User: Which surface of the target does this minibinder cover? The target is the CRISPR type III-B/RAMP module-associated protein Cmr5 from Electrothrix, possibly just one domain of it.

Target sequence: MVEFSYQEPVYLALGQKMYEHFLTNKEKGNAVSILSDAMTVLRQLGTAGLNLWIDAKNTERGFIRDTLDKQKEATDRLGLGSRLTLPEAQDIDTAWSNLENLMRVLLYAKYYANTREKQE

Starting binder, 93 residues: SNYEFQFVAELALIVLDFAENDDKDLTDAFAQFQKDAEEEGLEKALKKFVKALKKLVKKDPKYKKVLKKLKKLVEKYKDEDDMFKKVLKVVDD

Co-folded model of the target and the binder:
Amino acid sequence: MVEFSYQEPVYLALGQKMYEHFLTNKEKGNAVSILSDAMTVLRQLGTAGLNLWIDAKNTERGFIRDTLDKQKEATDRLGLGSRLTLPEAQDIDTAWSNLENLMRVLLYAKYYANTREKQE
Amino acid sequence: SNYEFQFVAELALIVLDFAENDDKDLTDAFAQFQKDAEEEGLEKALKKFVKALKKLVKKDPKYKKVLKKLKKLVEKYKDEDDMFKKVLKVVDD
């Protein structure tokens, strides 16, 4: 029966807040596209790559990192320090888990963006 | 529909909205709730969380808002499972 941990609803909540933060952007792109690209960058280049990718277009992409920075305690539980930094010398299993946790948050944000397709 | 997942997600939103950036006491209480829920089950974890939240309210009345939102959330789910009715009694104590 344990098909989810009680951490999974927290990923959902963070994803929702991330989409809500996107809606406050002055310079908006397409949320689904941005989040899909963020997931691809995260998968291919890890959190360091994602950080650089966000910095390259921070006014449009910053909501991703800013949301997590505003939720410092929840972000710490994902194994991500401020500005999506990973602790040095992290073992491979922990790094993989932290990447997967962040991937889940991005996926939930993308789901919210998809369900709100009418938003301008 | 998995009412337990939905309840915990809504509770997490309440906590995240209130604790934005700097409320270590509330986020610590919620982290303990998550651990308790996985180890002891949702009913026991919720009862413990309510008691912890009441202690926070005694220290600082700003937490009354969180307790009020938690009560509304528990009331919303009371017909899904009798354990929510039991939790509501602890809230009302």

Expert: It covers the target's N-terminal loop around Phe4 and Tyr6, the helix that follows through Lys17, and a neighbouring stretch from Lys70 to Arg77. The binder meets this surface with its first two helices. All structures and binding outcomes here are computational estimates, and none has been measured.

User: Binder Leu16, in helix 1, rests against target Ala13, Leu14 and Gln71, with a backbone hydrogen bond to Gln71. What is the predicted binding consequence of Leu16His?

Expert: Decline. It is a large one, and the variant has no reliably modelled position on the target. A polar imidazole probably suits the greasy patch at target Ala13 and Leu14 poorly.

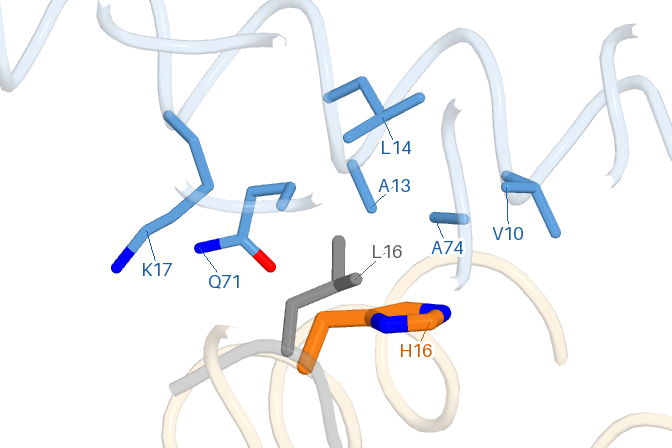
Binder Leu16His near target Ala13, Leu14 and Gln71, with the old side chain gray, the new one orange and target residues blue. In every panel, a dashed line is a polar contact in that particular model; the text follows the consensus of the predictions, so the two can differ.

User: Is Phe5Tyr with Leu16Thr and Gln34Asp an upgrade? Besides Leu16's contacts, binder Phe5 lies against target Phe4, Glu8, Pro9 and Leu12, and binder Gln34 hydrogen-bonds to target Gln7 and the Tyr6 backbone.

Expert: No, a big predicted downgrade, with no dependable docking. An added hydroxyl, a smaller polar residue and a new negative charge could each disturb the interface, and their effects cannot be separated.

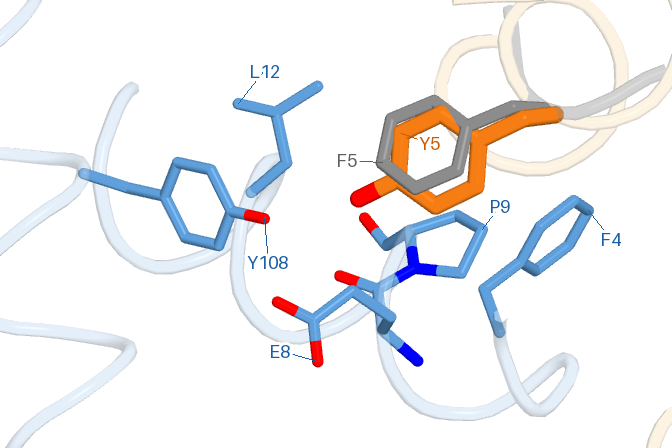
Binder Phe5Tyr, laid onto the earlier design's pose, near target Phe4, Glu8, Pro9 and Leu12.

User: Binder Leu13, in helix 1, touches target Ala13, Gln16 and Lys17. Does Leu13Pro tend to improve or spoil binding?

Expert: It is predicted to spoil it badly, leaving the binder's placement uncertain. Proline lacks the backbone NH that a helix needs for hydrogen bonding, so it likely distorts helix 1 as well as removing leucine's contacts.

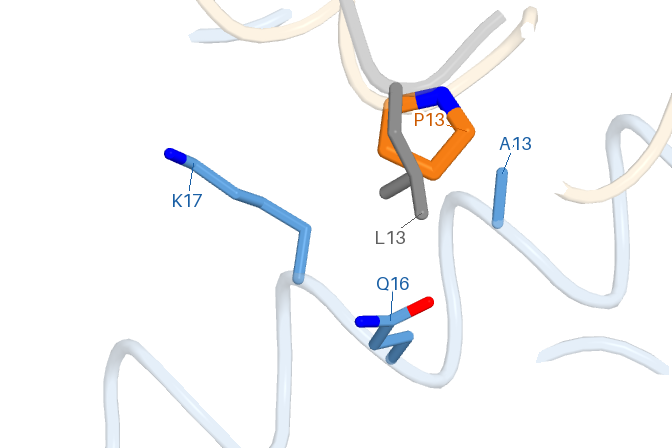
Binder Leu13Pro beside target Ala13, Gln16 and Lys17.

User: Next door, binder Ala12 sits against target Val10. What happens to binding if I introduce Ala12Pro?

Expert: Predicted binding decreases sharply, and no trustworthy complex emerges. Alanine fits close quarters and favors a helix, whereas proline probably kinks this one in the middle of its binding face.

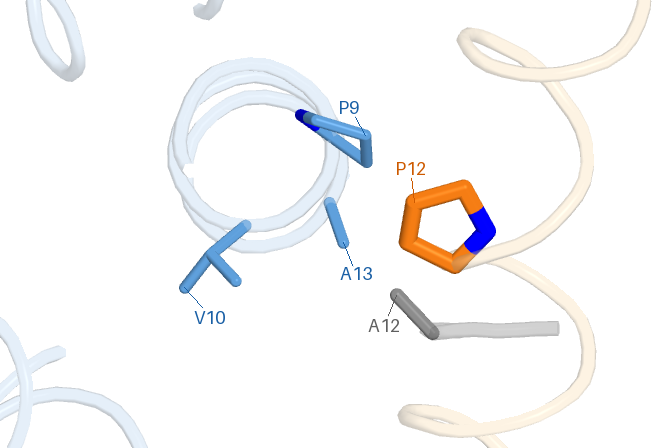
Binder Ala12Pro near target Pro9, Val10 and Ala13.

User: In helix 2, binder Thr27 touches target Glu73 and makes a backbone hydrogen bond to Arg77. Should I prioritize Thr27Val?

Expert: Yes, prioritize it; predicted binding rises, and this becomes the running best. Val27 nestles against target Ala74, Arg77 and Leu78. Binder Phe30 also reaches Leu78, and binder Asp28 no longer sits near the like-charged target Glu73. Swapping a hydroxyl for a methyl keeps the shape and probably suits this partly nonpolar patch better.

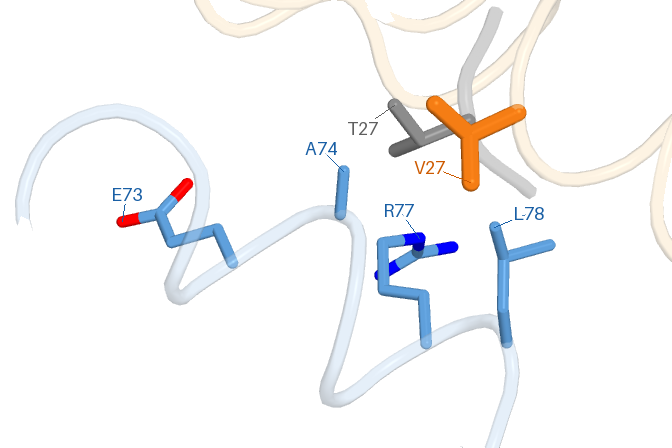
Binder Thr27Val among target Glu73, Ala74, Arg77 and Leu78.

User: Keeping Val27, what is the prediction for Gln6Asn, Glu10Lys and Ala31Trp together? Binder Gln6 and Glu10 have no lasting target contact, and Ala31 only grazes target Leu78.

Expert: Improvement. All three carry into the running best. Trp31 spreads across target Val10, Ala74, Arg77 and Leu78, while binder Asn6 and Lys10 still make no consistent contact. The large ring bridging two target helices is a plausible explanation, but the gain belongs to the set, since none of the three is introduced alone.

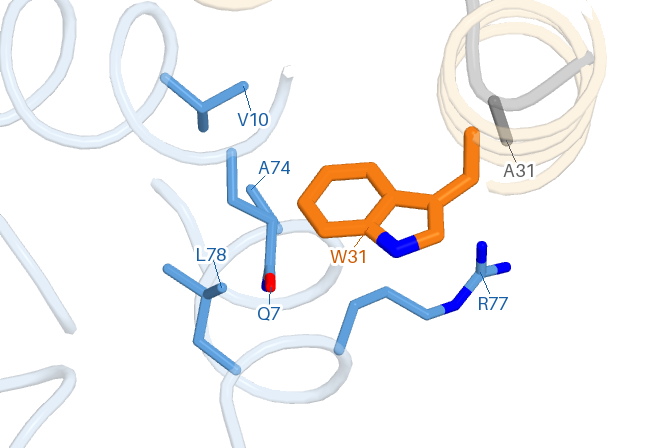
Binder Ala31Trp with target Val10, Ala74, Arg77 and Leu78.

User: Binder Glu38, late in helix 2, leans on target Tyr6 and hydrogen-bonds to its backbone. Is Glu38Phe an upgrade?

Expert: No, a steep downgrade in predicted binding. Phe38 touches target Glu3 instead, and both interactions with Tyr6 disappear. A phenyl ring cannot replace the carboxylate as a partner for the loop's backbone, which is the likely cost.

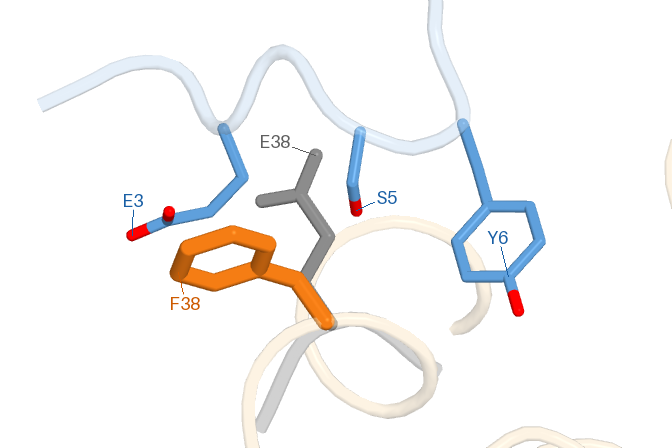
Binder Glu38Phe near target Glu3, Ser5 and Tyr6.

User: Binder Glu20, near the end of helix 1, lies against target Lys70. Does Glu20Ala tend to help or harm binding?

Expert: It tends to harm it in the predictions. Ala20 only brushes target Lys70 and Gln71. The longer side chain probably supplies useful contact, and its negative charge may complement the lysine.

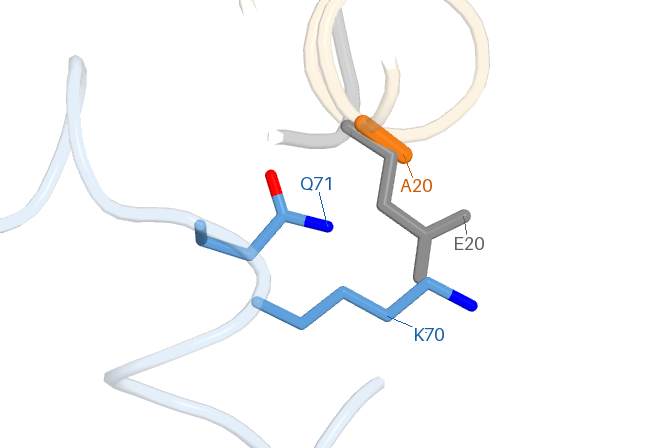
Binder Glu20Ala beside target Lys70 and Gln71.

User: Binder Ala37, in helix 2, also meets target Tyr6. Suppose I introduce Ala37Ile: what happens to binding?

Expert: Expected binding falls a long way. Ile37 still touches Tyr6, but binder Glu38 loses its contact and hydrogen bond there, and binder Trp31 loses target Ala74. The branched side chain seems to crowd the tyrosine and disturb how helix 2 sits.

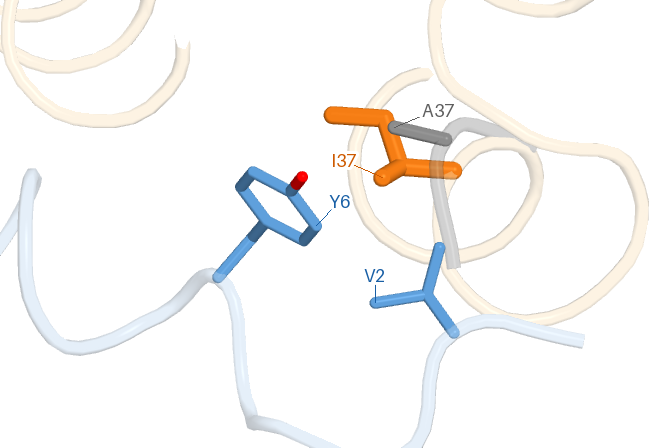
Binder Ala37Ile near target Val2 and Tyr6.

User: Should I prioritize Asp22Pro with Asp28Asn and Glu38Leu? Binder Asp22 sits in a loop near the like-charged target Glu73, Asp28 forms a salt bridge with target Arg77, and Glu38 holds target Tyr6.

Expert: No, deprioritize it; predicted binding falls heavily, and the model cannot settle on a bound arrangement. The variant constrains a loop, neutralizes a salt-bridge partner and removes the carboxylate facing Tyr6. Any of these could contribute.

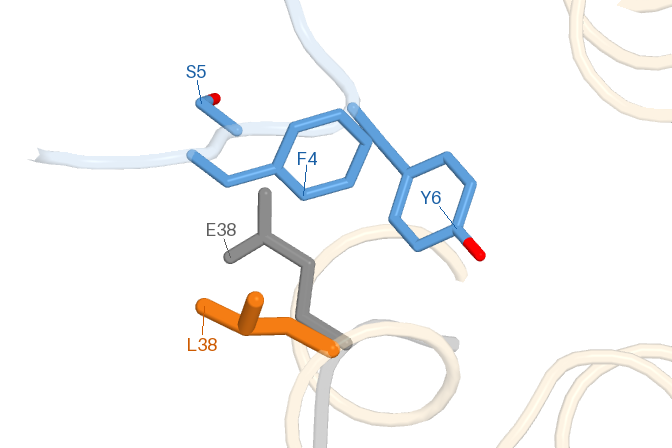
Binder Glu38Leu beside target Phe4, Ser5 and Tyr6.

User: Binder Trp31 covers target Val10, Ala74, Arg77 and Leu78. Give me the predicted binding effect of Trp31Phe.

Expert: None. The two come out about level, so the running best keeps tryptophan. Phe31 gives up target Val10 but retains Ala74, Arg77 and Leu78. That suggests a smaller aromatic ring covers enough of the patch, and that the indole NH is dispensable.

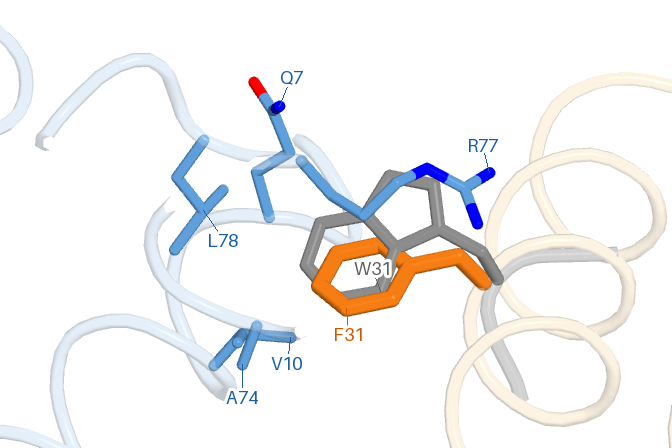
Binder Trp31Phe with target Val10, Ala74, Arg77 and Leu78.

User: Is Glu38Met an upgrade over the glutamate that contacts target Tyr6 and bonds to its backbone?

Expert: No, a major predicted downgrade. Met38 merely skims target Met1, Val2, Ser5 and Tyr6. Methionine has similar reach and flexibility, so the missing piece is probably the hydrogen-bonding carboxylate.

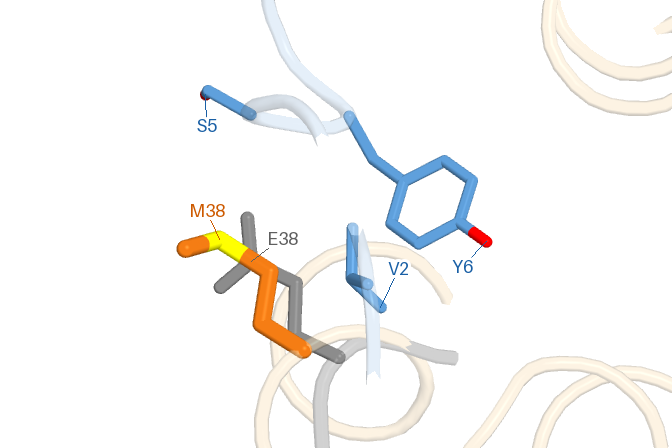
Binder Glu38Met near target Val2, Ser5 and Tyr6.

User: Binder Asp22 puts a negative charge close to target Glu73. Would Asp22Glu tend to improve binding or spoil it?

Expert: It is expected to spoil it. Glu22 has no persistent target contact, and binder Trp31 loses target Ala74. Moving away from a like charge ought to help, so the contacts don't readily explain this. Aspartate may support the loop's shape better.

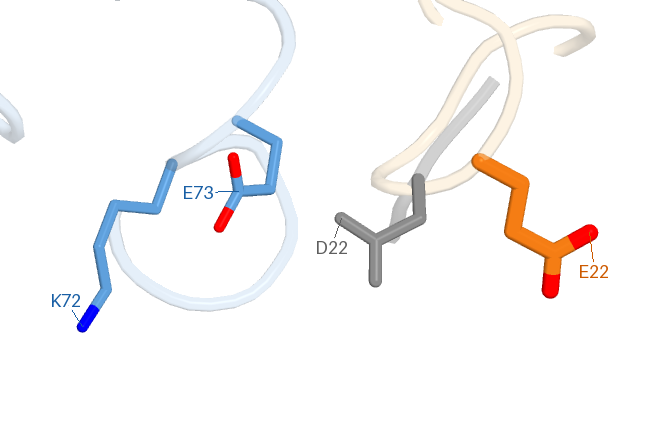
Binder Asp22Glu near target Lys72 and Glu73.

User: In the running best, binder Leu16 still contacts target Ala13, Leu14 and Gln71, with its backbone bond to Gln71. What happens if I introduce Leu16His on this background?

Expert: Predicted binding decreases drastically, again without a credible placement. The replacements accumulated elsewhere do not compensate, which supports the inference that this spot needs a nonpolar side chain.

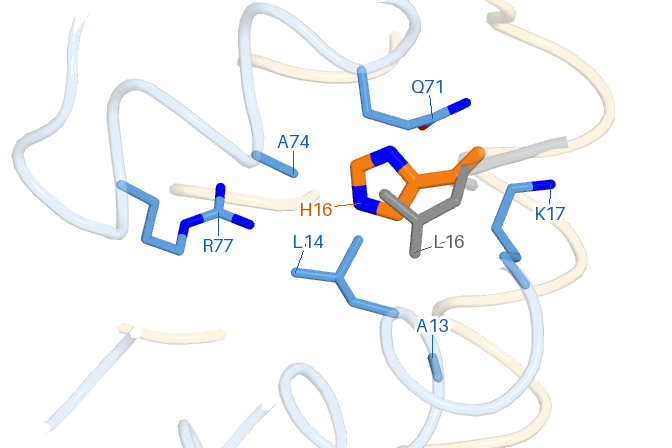
Binder Leu16His among target Ala13, Leu14, Lys17 and Gln71.

User: Binder Leu42, in helix 3, has only glancing contact with target Tyr6. Does Leu42Tyr deserve priority?

Expert: No, deprioritize it; computed binding drops steeply. Tyr42 makes no lasting contact with the target, and binder Glu38 loses its hydrogen bond to the Tyr6 backbone. The bulkier ring may disturb the local packing that positions Glu38.

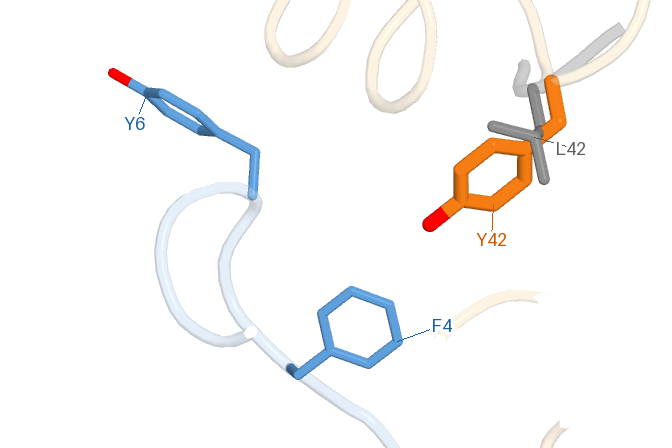
Binder Leu42Tyr near target Phe4 and Tyr6.

User: Binder Asn21 shares a backbone-to-backbone hydrogen bond with target Lys70, Lys24 touches target Glu73 near the like-charged Arg77, and Glu38 holds target Tyr6. What is predicted for Asn21Asp, Lys24Trp and Glu38Ile together?

Expert: Decline. The loss is large, although Trp24 lies across target Glu73, Ala74 and Arg77 and binder Gln34 gains a bond to the target's Tyr6 backbone. Asp21 loses its target contact, and Ile38 touches Tyr6 without hydrogen-bonding. That fits the other nonpolar replacements of Glu38, but the blame cannot be apportioned, and Trp24's own effect remains unknown.

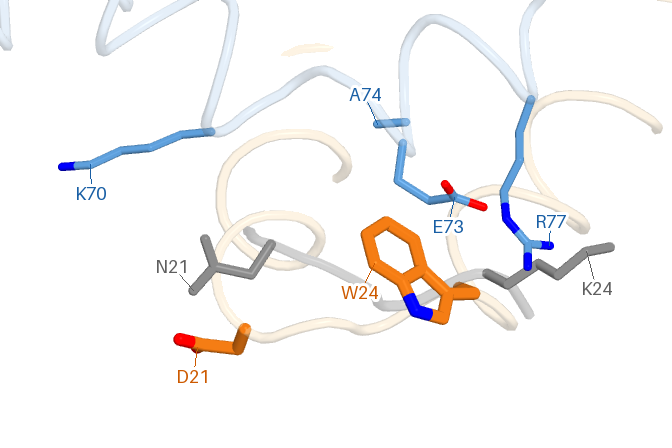
Binder Lys24Trp and Asn21Asp with target Lys70, Glu73, Ala74 and Arg77.

User: Is Asn21Asp alone an upgrade, at that end of helix 1 where the backbone bonds to target Lys70?

Expert: No, a predicted downgrade, though milder than the combination. The backbone bond survives, while binder Trp31 loses target Ala74. The contacts offer no clear cause. Extra negative charge beside binder Glu20, Asp22 and Asp23 may be unfavorable.

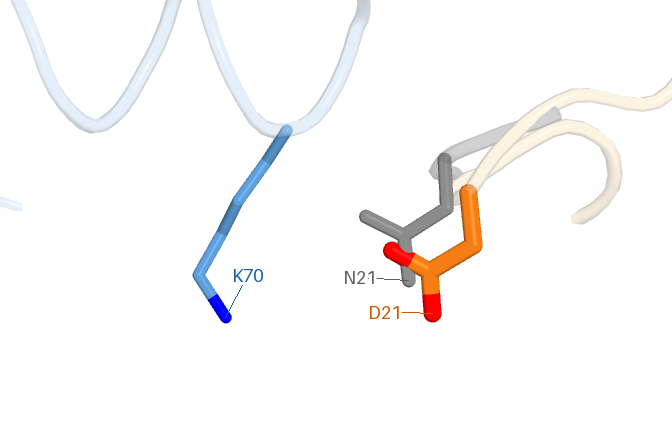
Binder Asn21Asp beside target Lys70.

User: In the running best, binder Gln34 in helix 2 only lightly touches target Tyr6, Gln7 and Val10. Does Gln34Leu tend to improve or spoil binding?

Expert: It tends to improve predicted binding, and it joins the running best. Leu34 settles against target Tyr6 and Val10. Glutamine's hydrogen bonds from the starting design are already absent on this background, so leucine probably gains nonpolar contact at little cost.

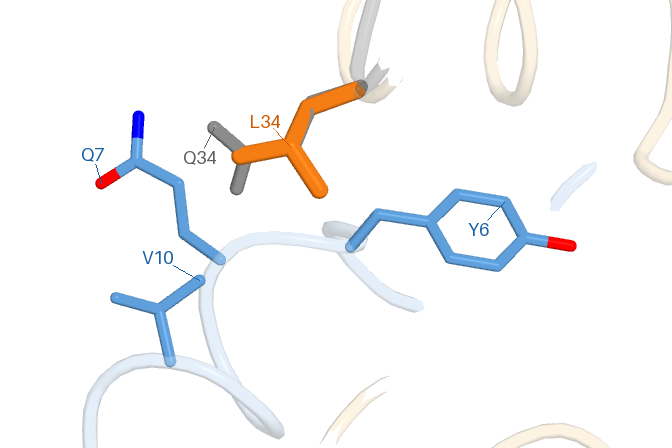
Binder Gln34Leu among target Tyr6, Gln7 and Val10.

User: Which design comes out best overall?

Expert: The one carrying Gln6Asn, Glu10Lys, Thr27Val, Ala31Trp and Gln34Leu. It is predicted to bind far better than the starting design, and its interface is modelled with confidence.

Its sequence is: SNYEFNFVAKLALIVLDFAENDDKDLVDAFWQFLKDAEEEGLEKALKKFVKALKKLVKKDPKYKKVLKKLKKLVEKYKDEDDMFKKVLKVVDD

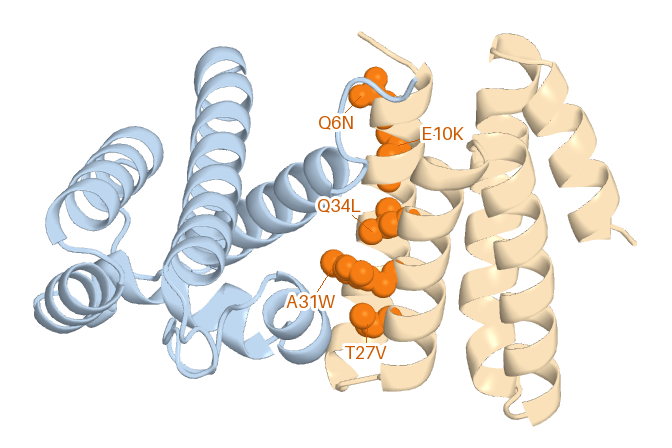
The whole final complex, with the target pale blue, the binder pale orange and side chains that differ from the start as orange spheres.

User: So what does this target want from a binder?

Expert: The predictions favor an unbroken helix 1 with a nonpolar face. Binder Phe5, Val8, Ala9, Ala12, Leu13 and Leu16 cover the target from Phe4 to Lys17, with Leu16 also reaching Gln71. On helix 2 they favor valine at 27 against target Glu73 and Arg77, tryptophan or phenylalanine at 31 over Ala74 and Arg77, and leucine at 34 against Tyr6 and Val10.

Around that core they favor polar partners, above all binder Glu38, which in the final model hydrogen-bonds to target Ser5 and the Tyr6 backbone. Small Ala37 appears to leave room for that arrangement. Binder Asp17 and Asp28 form salt bridges with target Lys17 and Arg77, though neither is tested alone. Binder Glu20, Asn21 and Asp22 each fare better than the single replacements tried there.

The predictions argue against proline at binder positions 12 and 13, histidine at 16, extra bulk at 37 or 42, and nonpolar side chains at 38. Hydrophobic groups appear to pay off where they meet the target's nonpolar surface, while the backbone of its N-terminal loop calls for a hydrogen-bond partner.